The target is a DNA-binding protein from Alphaproteobacteria, a putative transcriptional regulator, and the sequence shown may be one domain of it.

Target sequence: MTDFGQRLIQAAQEAVAIARGEAEAGSYVLHRPLVIDMRAIREALGLTQDAFAARYRVPLETVRNLEQGRAQPDPAMQAYLTVISREPEIVRRVLETA

Starting design, an antibody Fv with residues numbered sequentially along each chain: VH: EVQLVESGGGLVQPGGSLRLSCAASGFTYSIGLTHWVRQAPGKGLEWVASIGALEDATYYADSVKGRFTISADTSKNTAYLQMNSLRAEDTAVYYCARTAFSIYRSEELDMAYWGQGTLVTVSS VL: DIQMTQSPSSLSASVGDRVTITCRASQSIGNYLAWYQQKPGKAPKLLIYSASSLQSGVPSRFSGSRSGTDFTLTISSLQPEDFATYYCQQRYDSLNGYTFGQGTKVEIK

Co-folded model of the target and the binder:
Amino acid sequence: MTDFGQRLIQAAQEAVAIARGEAEAGSYVLHRPLVIDMRAIREALGLTQDAFAARYRVPLETVRNLEQGRAQPDPAMQAYLTVISREPEIVRRVLETA
Amino acid sequence: EVQLVESGGGLVQPGGSLRLSCAASGFTYSIGLTHWVRQAPGKGLEWVASIGALEDATYYADSVKGRFTISADTSKNTAYLQMNSLRAEDTAVYYCARTAFSIYRSEELDMAYWGQGTLVTVSS
Amino acid sequence: DIQMTQSPSSLSASVGDRVTITCRASQSIGNYLAWYQQKPGKAPKLLIYSASSLQSGVPSRFSGSRSGTDFTLTISSLQPEDFATYYCQQRYDSLNGYTFGQGTKVEIK
Repeated sequence: MTDFGQRLIQAAQEAVAIARGEAEAGSYVLHRPLVIDMRAIREALGLTQDAFAARYRVPLETVRNLEQGRAQPDPAMQAYLTVISREPEIVRRVLETA
Repeated sequence: EVQLVESGGGLVQPGGSLRLSCAASGFTYSIGLTHWVRQAPGKGLEWVASIGALEDATYYADSVKGRFTISADTSKNTAYLQMNSLRAEDTAVYYCARTAFSIYRSEELDMAYWGQGTLVTVSS
Repeated sequence: DIQMTQSPSSLSASVGDRVTITCRASQSIGNYLAWYQQKPGKAPKLLIYSASSLQSGVPSRFSGSRSGTDFTLTISSLQPEDFATYYCQQRYDSLNGYTFGQGTKVEIK
């Protein structure tokens, strides 16, 4: 397993652990399901849907469907989005040279 | 302890330039929006400019387009506002603000963190 | 750009009063609206995000609501420390900027 692959797995595991900790905070309160929010990542990068789709090679219709709640990210997409949120410039450069 | 510290304010003549800095510390995540928001004496808050985590993801209020440039140096965890062709109406306290970030909640991308502000005075 | 029209520009109220401040967006912005409190000489403080969600550490006497493009901040029982200026702010998307309302100054009688 490459160093990049290990960092990817660890980032996803950390995100799940943080989310579980929030849900477990001694609360009776109903918590919404923890699903990676495409819009949160895209807006934090400062990108439009079109720009995100082009730069990170995610089909634009997929970006729209995820943000509108018409689809849920599968595990591979969740991992990819987590990596983008941690290392956006590295991912961009890798994709440009591939 | 999350901190945002602005610097670079001062007195400048009309037509002059200043560069403001916003040094960030204590954030546990690398992405989010950074904003400059100004407040003229006795007036309300006015959004000036924003930058996302990518250096080319910049946005400006119409009142400053072409005169101000927002940028960031991620190695120093610092954002900048280069202000050129300054006018008297640019006189204000300039605040740096930054979002919280969660990959699960786009609703938390509001200006949760603010610096203390730095005063820019443009007068002859 | 999305215009945010806030009213009233100022109001006077007594401790214990119910205070209501309104903000209207020039177009639909969903729930992408925040409320901020600013005391003299201080930076703004986030009170409400997503139109109605209370920021951590904010007293429960503050609440927010939305009806279409109209947004309301309510203080159910005004306290002396609530003397401040309040701002709404839209965050619909980056292309529409991050515009603020004009502010509402709350003064205690």

Every structure and every statement about binding here comes from computed models; nothing has been measured.

The first mutant carries three substitutions in CDR-H2: VH Ala53Gly, VH Leu54Glu and VH Asp56Pro. For binding to the target, the set is predicted to be strongly harmful. In the parent sequence, Ala53 pairs backbone to backbone with the target's Ala44 and Leu45, Leu54 lies against Leu45, Leu47, Arg55, Pro88 and Glu89, and Asp56 forms a salt bridge with Arg55. The mutant yields no pose reliable enough to read contacts from. One likely factor is charge: proline cannot replace the aspartate's salt bridge. The three effects cannot be separated, and the parent sequence stays.

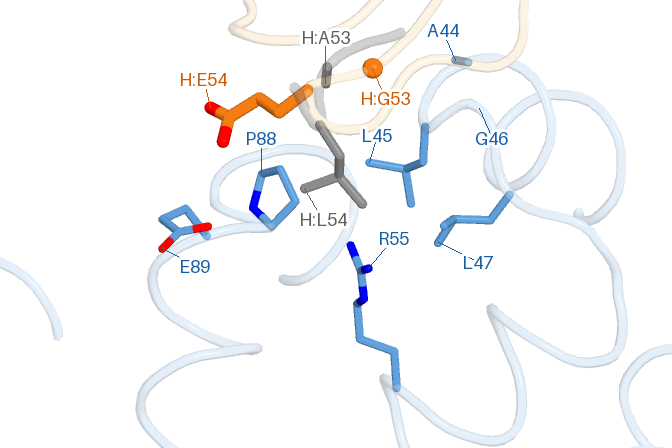
VH Leu54Glu and Ala53Gly near the target's Leu45, Leu47, Arg55 and Glu89, with the old side chains in gray, the new ones in orange and the target's residues in blue. Dashes in these pictures mark polar contacts in a single prediction; a bond that most other predictions lack is treated as absent in the text.

The next mutant combines VH Gly52Leu in CDR-H2 with VH Leu109Tyr in CDR-H3. As for this pair, the binder is expected to end up binding far worse. Gly52 only grazes the target's Ala44, Leu45 and Gly46, while Leu109 packs against Ala40 and Glu43. The prediction offers no dependable placement for either new side chain. Both replacements are larger than the originals, so crowding is a plausible cause, though neither substitution is tested alone. The parent sequence is unchanged.

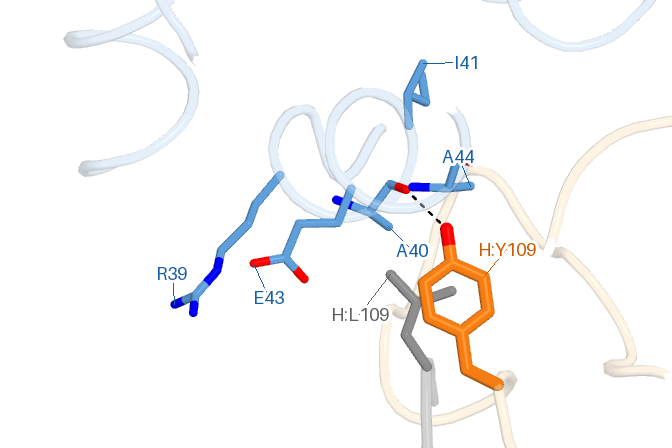
VH Leu109Tyr beside the target's Ala40, Glu43 and Ala44.

Three substitutions follow: VH Leu54Ile and VH Tyr59His in CDR-H2, and VH Ser106Val in CDR-H3. The mutant is probably a worse binder. Ile54 keeps only the contact with the target's Pro88, giving up Leu45, Leu47, Arg55 and Glu89. His59 still hydrogen-bonds to the backbone of Gly46 but no longer packs there. Ser106 hydrogen-bonds to Asp37 through both its backbone and its side chain, and rests on Arg39 and Ala40; Val106 merely grazes Asp37. Valine's side chain cannot form hydrogen bonds, which probably contributes, but the blame cannot be divided among the three. The parent sequence stands.

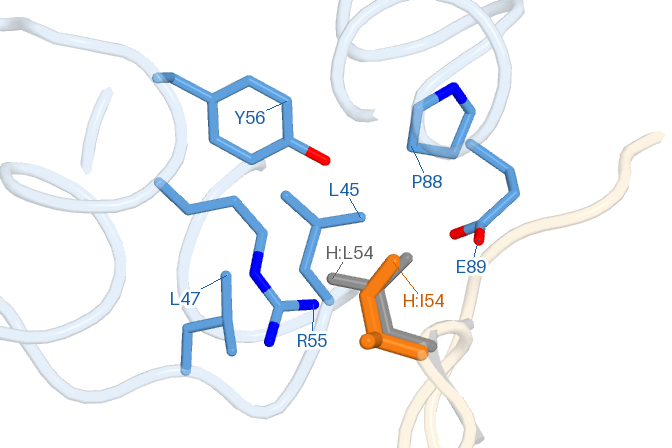
VH Leu54Ile near the target's Leu45, Leu47, Arg55, Pro88 and Glu89.

VH Ala57Asn, in CDR-H2, is tried alone. For binding to the target, it is predicted to be harmful. Ala57 packs on the target's Gly46. Asn57 instead hydrogen-bonds through its side chain to the backbone of Leu45 and packs on Leu47, but neighboring VH Leu54 loses its own contacts with both of those leucines. The polar side chain may be displacing a greasy one from greasy company. That is an inference, since Asn57 also gains contacts of its own. The parent sequence remains in place.

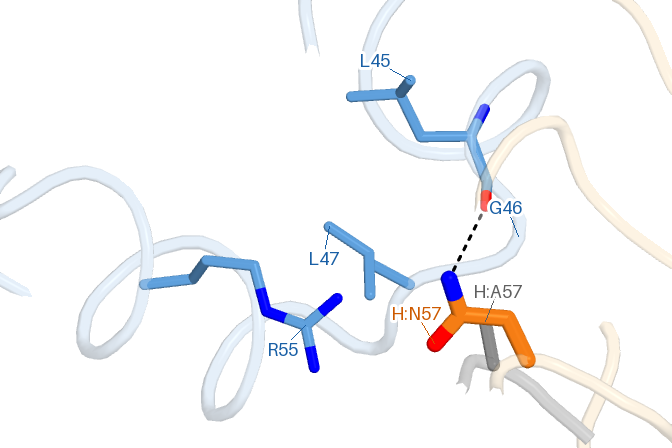
VH Ala57Asn near the target's Leu45, Gly46, Leu47 and Arg55.

The next mutant joins VH Ala57Thr in CDR-H2, VH Arg105Ile in CDR-H3 and VL Tyr92Glu in CDR-L3. As for this trio, the binder is predicted to end up binding far worse. In the parent sequence, Ala57 packs on the target's Gly46, Arg105 sits near Arg32, a residue of like charge, and VL Tyr92 hydrogen-bonds to Arg39 through its backbone. No trustworthy pose emerges for the mutant, and the parent's contacts do not explain so large a drop: removing Arg105 even takes away a repulsion. The parent sequence is kept.

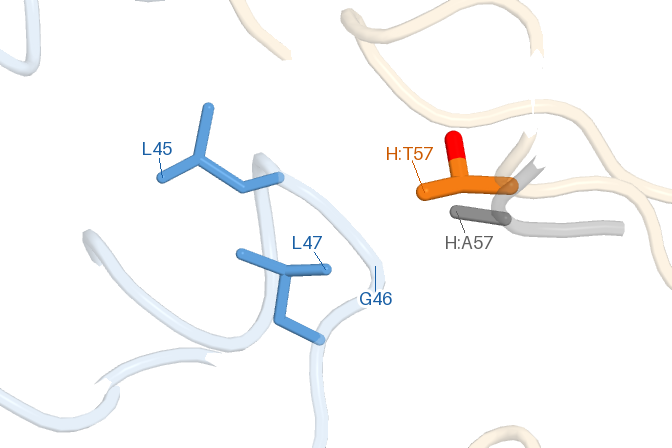
VH Ala57Thr near the target's Leu45, Gly46 and Leu47.

VH Leu33Asn in CDR-H1 and VH Asp56Gln in CDR-H2 come together. The double mutant is probably a much worse binder. Leu33 packs on the target's Glu43, and Asp56 holds its salt bridge with Arg55. The model does not settle on a credible arrangement for the pair. Glutamine is neutral and cannot form the salt bridge, which likely matters, although Leu33Asn may share the cost. The parent sequence does not change.

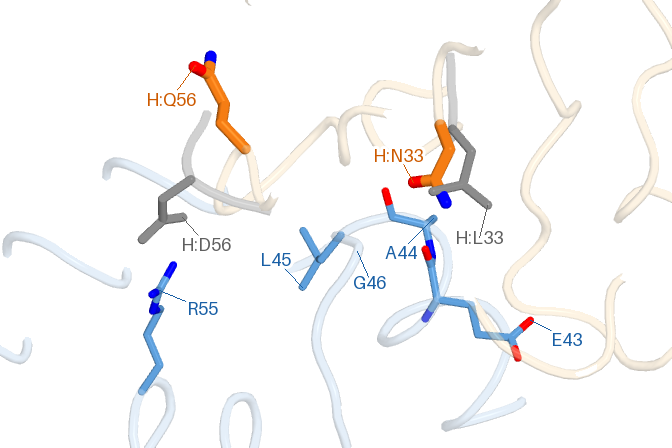
VH Leu33Asn and Asp56Gln, laid onto the earlier design's pose, near the target's Glu43, Ala44 and Arg55.

Two neighbors in CDR-H3 change next: VH Ile103Tyr and VH Tyr104His. For binding to the target, the pair is predicted to be harmful. Ile103 packs on the target's Ile36 and Ile41. Tyr103 loses both contacts, gains a hydrogen bond to Arg86, and keeps the backbone pairing with Asp37. His104 still packs on Leu34, Val35 and Ile36 and adds a side-chain hydrogen bond to the backbone of Val35. VH Leu54 also lets go of Leu45. The lost greasy packing at 103 is the likelier problem, but the two substitutions are not separated. The parent sequence holds.

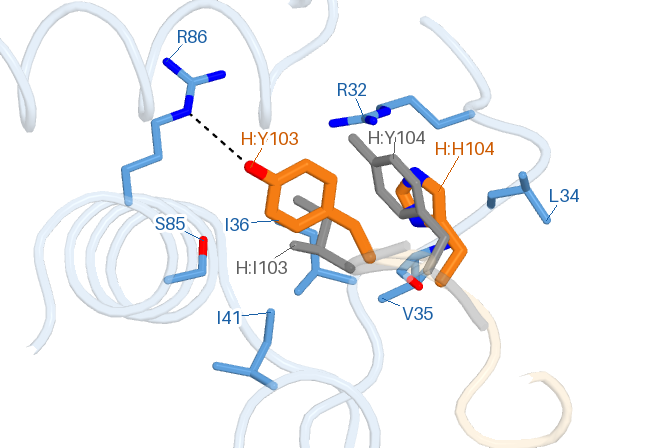
VH Ile103Tyr and Tyr104His near the target's Val35, Ile36, Ile41 and Arg86.

VH Ala57Asn returns, now with VH Ser102Asn and VH Asp110His, both in CDR-H3. As for this combination, the binder is predicted to end up binding better. Asn57 again hydrogen-bonds to the backbone of the target's Leu45 and packs on Leu47, and it now also hydrogen-bonds to Arg55. Residue 102 grazes Ala40 before and after, and residue 110 has no steady contact in either form. VH Leu109 gains packing on Ala44, while Leu33 loses Glu43 and Ala53 loses its backbone pairing with Ala44 and Leu45. Since Ala57Asn alone is predicted to hurt the same parent, the gain depends on its companions, but the contacts do not show how. This triple mutant becomes the parent sequence.

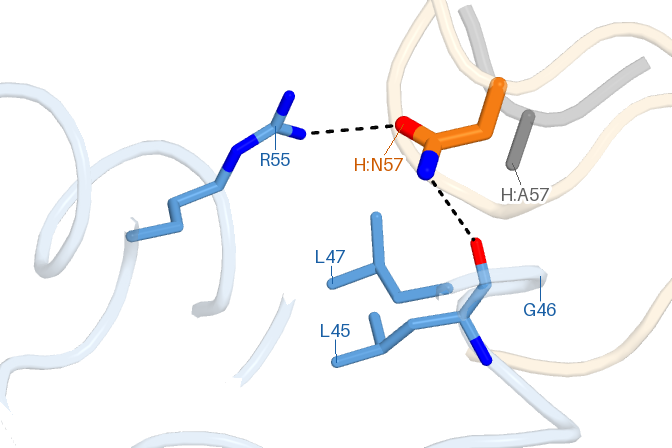
VH Ala57Asn, in the triple mutant, near the target's Leu45, Gly46, Leu47 and Arg55.

On this new parent, three CDR-H1 substitutions are made: VH Thr28Ile, VH Ser30His and VH Leu33Tyr. The mutant is probably a much worse binder. Residue 28 has no steady contact in either form. Ser30 hydrogen-bonds through its side chain to the backbone of the target's Ser85 and Arg86, whereas His30 only brushes Arg86 and Pro88. Tyr33 gains side-chain hydrogen bonds to the backbone of Glu43 and Gly46 and packs on Ala44. Elsewhere, VH Ser106 loses its side-chain hydrogen bond to Asp37. The larger side chains may disturb the fit, but contacts are gained as well as lost, and the size of the drop is not explained. The parent sequence stays.

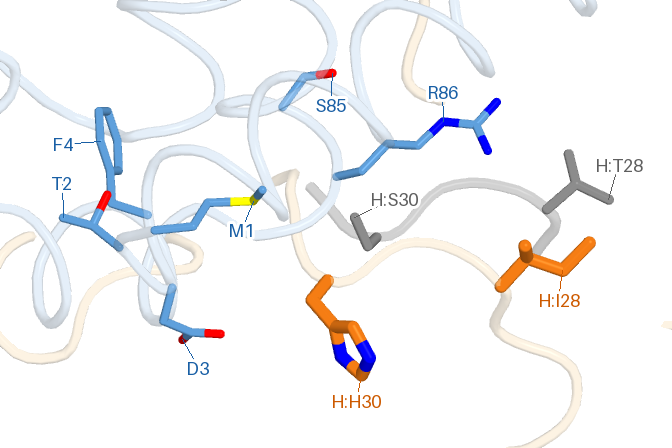
VH Ser30His and Thr28Ile near the target's Ser85, Arg86 and N-terminal residues.

VH Asp56Glu in CDR-H2 is paired with VL Asn96Ser in CDR-L3. For binding to the target, the pair is predicted to be beneficial. Asp56 forms a salt bridge with the target's Arg55; Glu56 keeps it and reaches Arg92 too. Residue 96 of VL touches nothing steadily, before or after. The longer acidic side chain between two arginines is the natural explanation, though no mutant isolates it from Asn96Ser. Both substitutions carry forward in the new parent sequence.

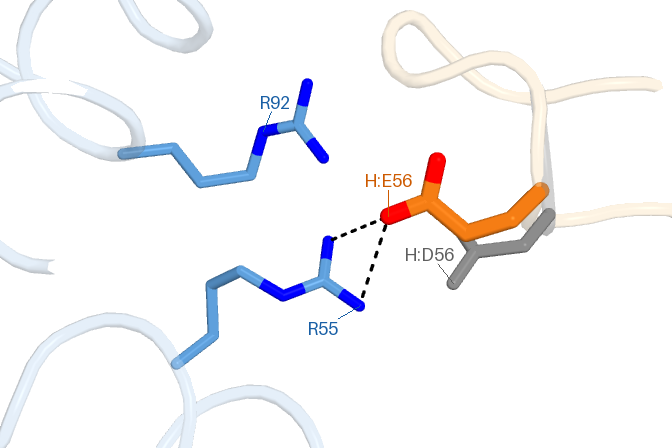
VH Asp56Glu near the target's Arg55 and Arg92.

VH Thr99Glu, at the start of CDR-H3, is a single substitution. As for Thr99Glu, the binder is predicted to end up binding better. Thr99 has no steady contact, and Glu99 only skims the target's Ala44. The visible changes lie elsewhere: VL Arg91 gains packing on Glu43 and a side-chain hydrogen bond to its backbone, and VL Ser94 gains a backbone hydrogen bond to Glu43. In exchange, VH Glu56 loses its salt bridge with Arg92 but keeps the one with Arg55. The benefit seems indirect, and the contacts do not reveal how Glu99 brings it about. This mutant is the new parent sequence.

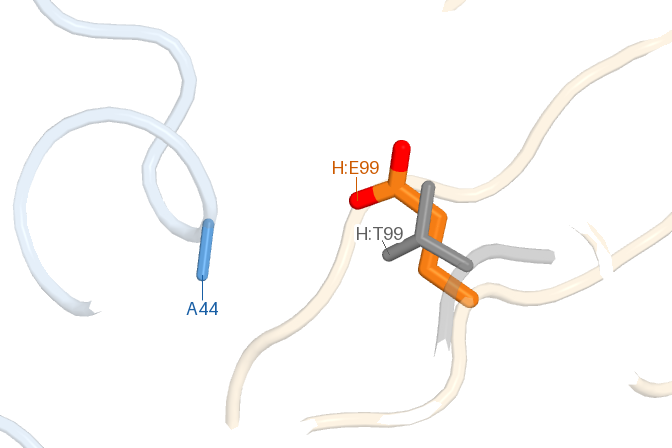
VH Thr99Glu near the target's Ala44.

CDR-H3 next takes VH Tyr104His together with VH Ser106Asp. The double mutant is probably a much worse binder. His104 hydrogen-bonds to the backbone of the target's Val35 and packs on Ile36, but no longer packs on Leu34 or Val35. Ser106 gives up both its hydrogen bonds to Asp37 and its packing on Arg39; Asp106 packs on Asp37 and Ala40 instead. Two negative charges now sit close together, a likely source of repulsion, though His104 may add to the loss. The parent sequence is retained.

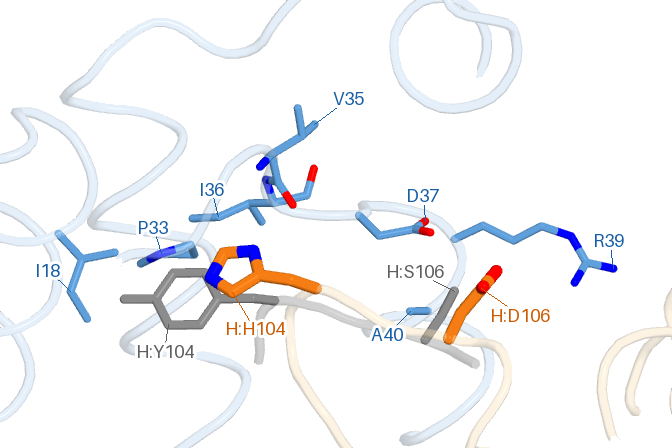
VH Tyr104His and Ser106Asp near the target's Val35, Ile36, Asp37 and Arg39.

VH Phe101Ser, in CDR-H3, is tested alone. For binding to the target, it is predicted to be strongly harmful. Phe101 packs on the target's Ala40, Ile41, Ala44 and Ser85; Ser101 has no steady contact at all. Nearby, VH Ile31 loses Ile41 and VH Leu109 loses Ala40. New contacts from VH Tyr29 to Arg86 and from VH Leu54 to Tyr56 do not make up for this. A small polar side chain probably cannot fill the space of a large aromatic one on this mostly greasy patch. The parent sequence stays as it is.

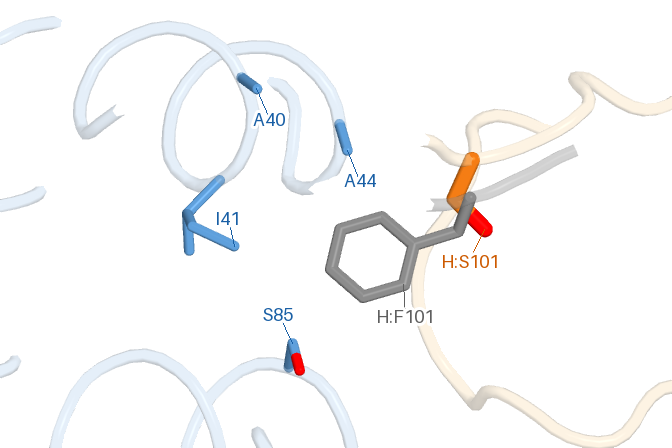
VH Phe101Ser near the target's Ala40, Ile41, Ala44 and Ser85.

VH Tyr59Ala, in CDR-H2, is another single substitution. As for Tyr59Ala, the binder is predicted to end up binding about as well as before. Tyr59 packs on the target's Gly46 and hydrogen-bonds to its backbone, and Ala59 does neither. Meanwhile, VH Leu54 gains packing on Arg55 and Tyr56, and VH Asn57 gains a side-chain hydrogen bond to the backbone of Leu45. These gains may offset the loss. With no predicted advantage, the substitution is not carried forward.

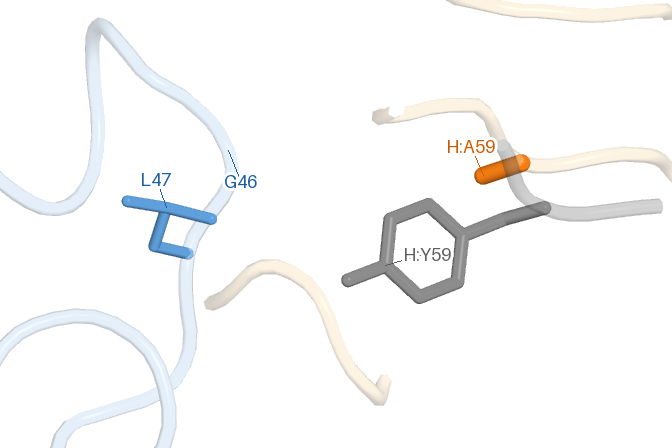
VH Tyr59Ala near the target's Gly46 and Leu47.

In CDR-L3, VL Leu95Phe is made alone. This is probably a neutral change. Leu95 packs on the target's Thr48, and the larger Phe95 covers Leu47 as well. VH Leu54 and Asn57 make the same gains as in the previous mutant, but VH Leu109 loses Ala40 and VL Arg91 loses its packing on Glu43. Gains and losses seem to balance. The parent sequence keeps its leucine.

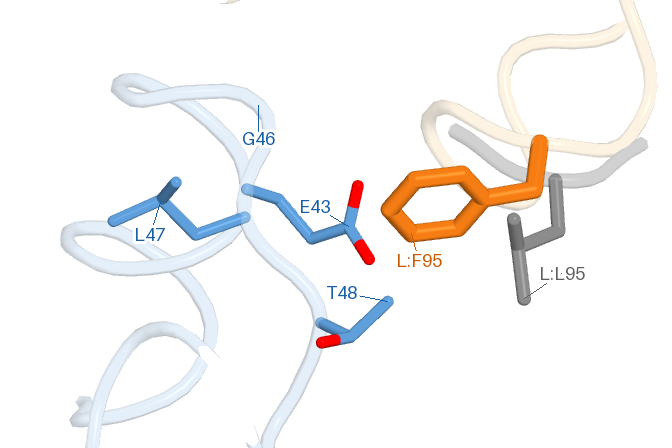
VL Leu95Phe near the target's Gly46, Leu47 and Thr48.

VH Ile31Leu in CDR-H1 joins VH Asn102Val and VH Ile103Phe in CDR-H3. For binding to the target, the trio is predicted to be strongly harmful. Leu31 keeps the target's Ala44, Leu45, Ser85 and Pro88 but loses Ile41. Residue 102 still only skims Ala40. Phe103 keeps Ile36 and the backbone pairing with Asp37, but trades Ile41 for Thr82 and Ser85. VH Phe101 loses Ala40, and VH Ser30 loses its hydrogen bond to the backbone of Arg86. The bulkier ring at 103 may upset the packing around it, but the three substitutions are not separated. The parent sequence remains.

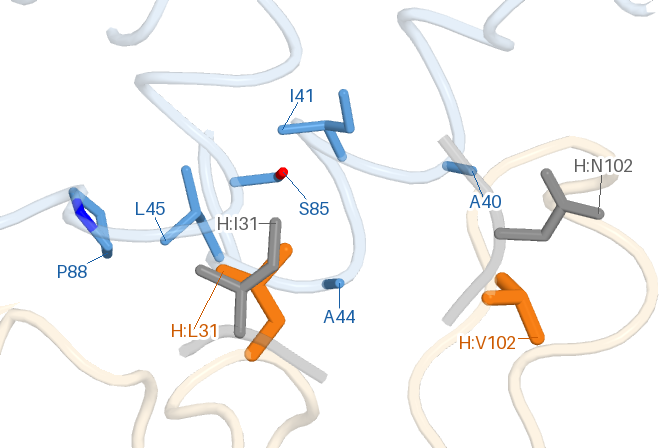
VH Ile31Leu and Asn102Val near the target's Ala40, Ile41, Ala44 and Pro88.

VH Arg105Tyr, in CDR-H3, is made alone. As for Arg105Tyr, the binder is predicted to end up binding about as well as before. Arg105 only skims the target's Asp37 and Ala40, and Tyr105 does the same while also brushing Leu34. With so little contact on either side of the change, a neutral result is unsurprising. The substitution is not adopted.

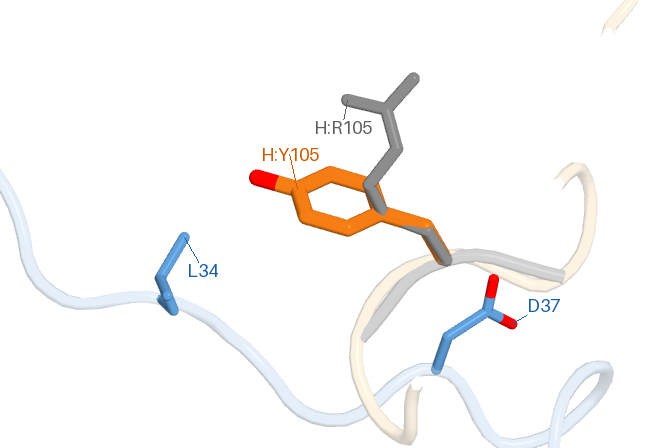
VH Arg105Tyr near the target's Leu34 and Asp37.

The best design overall is therefore the Thr99Glu mutant, which differs from the starting design by VH Asp56Glu, Ala57Asn, Thr99Glu, Ser102Asn and Asp110His, and by VL Asn96Ser. It is predicted to bind far better than the start.

Best design: VH: EVQLVESGGGLVQPGGSLRLSCAASGFTYSIGLTHWVRQAPGKGLEWVASIGALEENTYYADSVKGRFTISADTSKNTAYLQMNSLRAEDTAVYYCAREAFNIYRSEELHMAYWGQGTLVTVSS VL: DIQMTQSPSSLSASVGDRVTITCRASQSIGNYLAWYQQKPGKAPKLLIYSASSLQSGVPSRFSGSRSGTDFTLTISSLQPEDFATYYCQQRYDSLSGYTFGQGTKVEIK

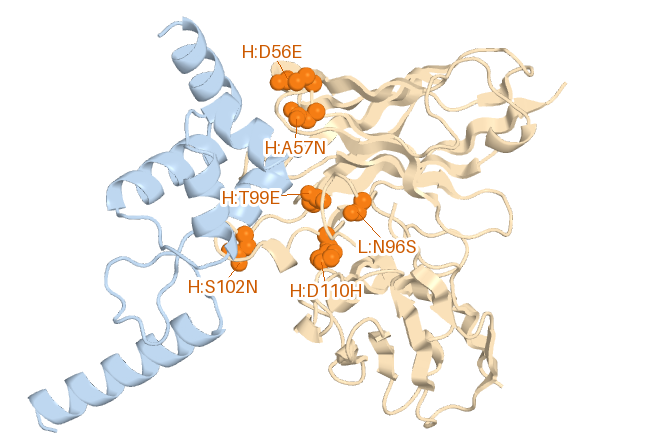
The whole final complex, with the target in pale blue, the binder in pale orange and the side chains that differ from the start as orange spheres.

Taken together, the predictions favor a binder that puts a greasy core against the target's helices and surrounds it with well-matched polar contacts. VH Phe101 has the clearest support: it covers Ala40, Ile41, Ala44 and Ser85, and serine in its place is costly on its own. VH Ile103 belongs against Ile36 and Ile41; tyrosine and phenylalanine there both appear in losing mutants, though always with other substitutions. The same caution applies to VH Leu54 and Leu33, where every replacement tried belongs to a losing combination.

Facing Arg55, VH position 56 favors an acidic side chain. Glutamate appears in an improved design, while proline and glutamine appear in poor ones. Next to Asp37, VH Ser106 looks best left as a small side chain that can hydrogen-bond; valine forfeits that bond and aspartate adds like charge, though neither is tested alone. On VL, Arg91 suits the acidic Glu43, a pairing seen in the contacts but not tested by substitution.

Some positions are forgiving: VH Tyr59Ala, VH Arg105Tyr and VL Leu95Phe are each predicted to be neutral. VH position 57 depends on context, as asparagine hurts alone but belongs to an improved combination. VH Thr99Glu helps with hardly any contact of its own, so residues at the rim deserve testing too. What to avoid, above all, is polarity in place of the Phe101 ring, loss of the acidic group facing Arg55, and added negative charge beside Asp37.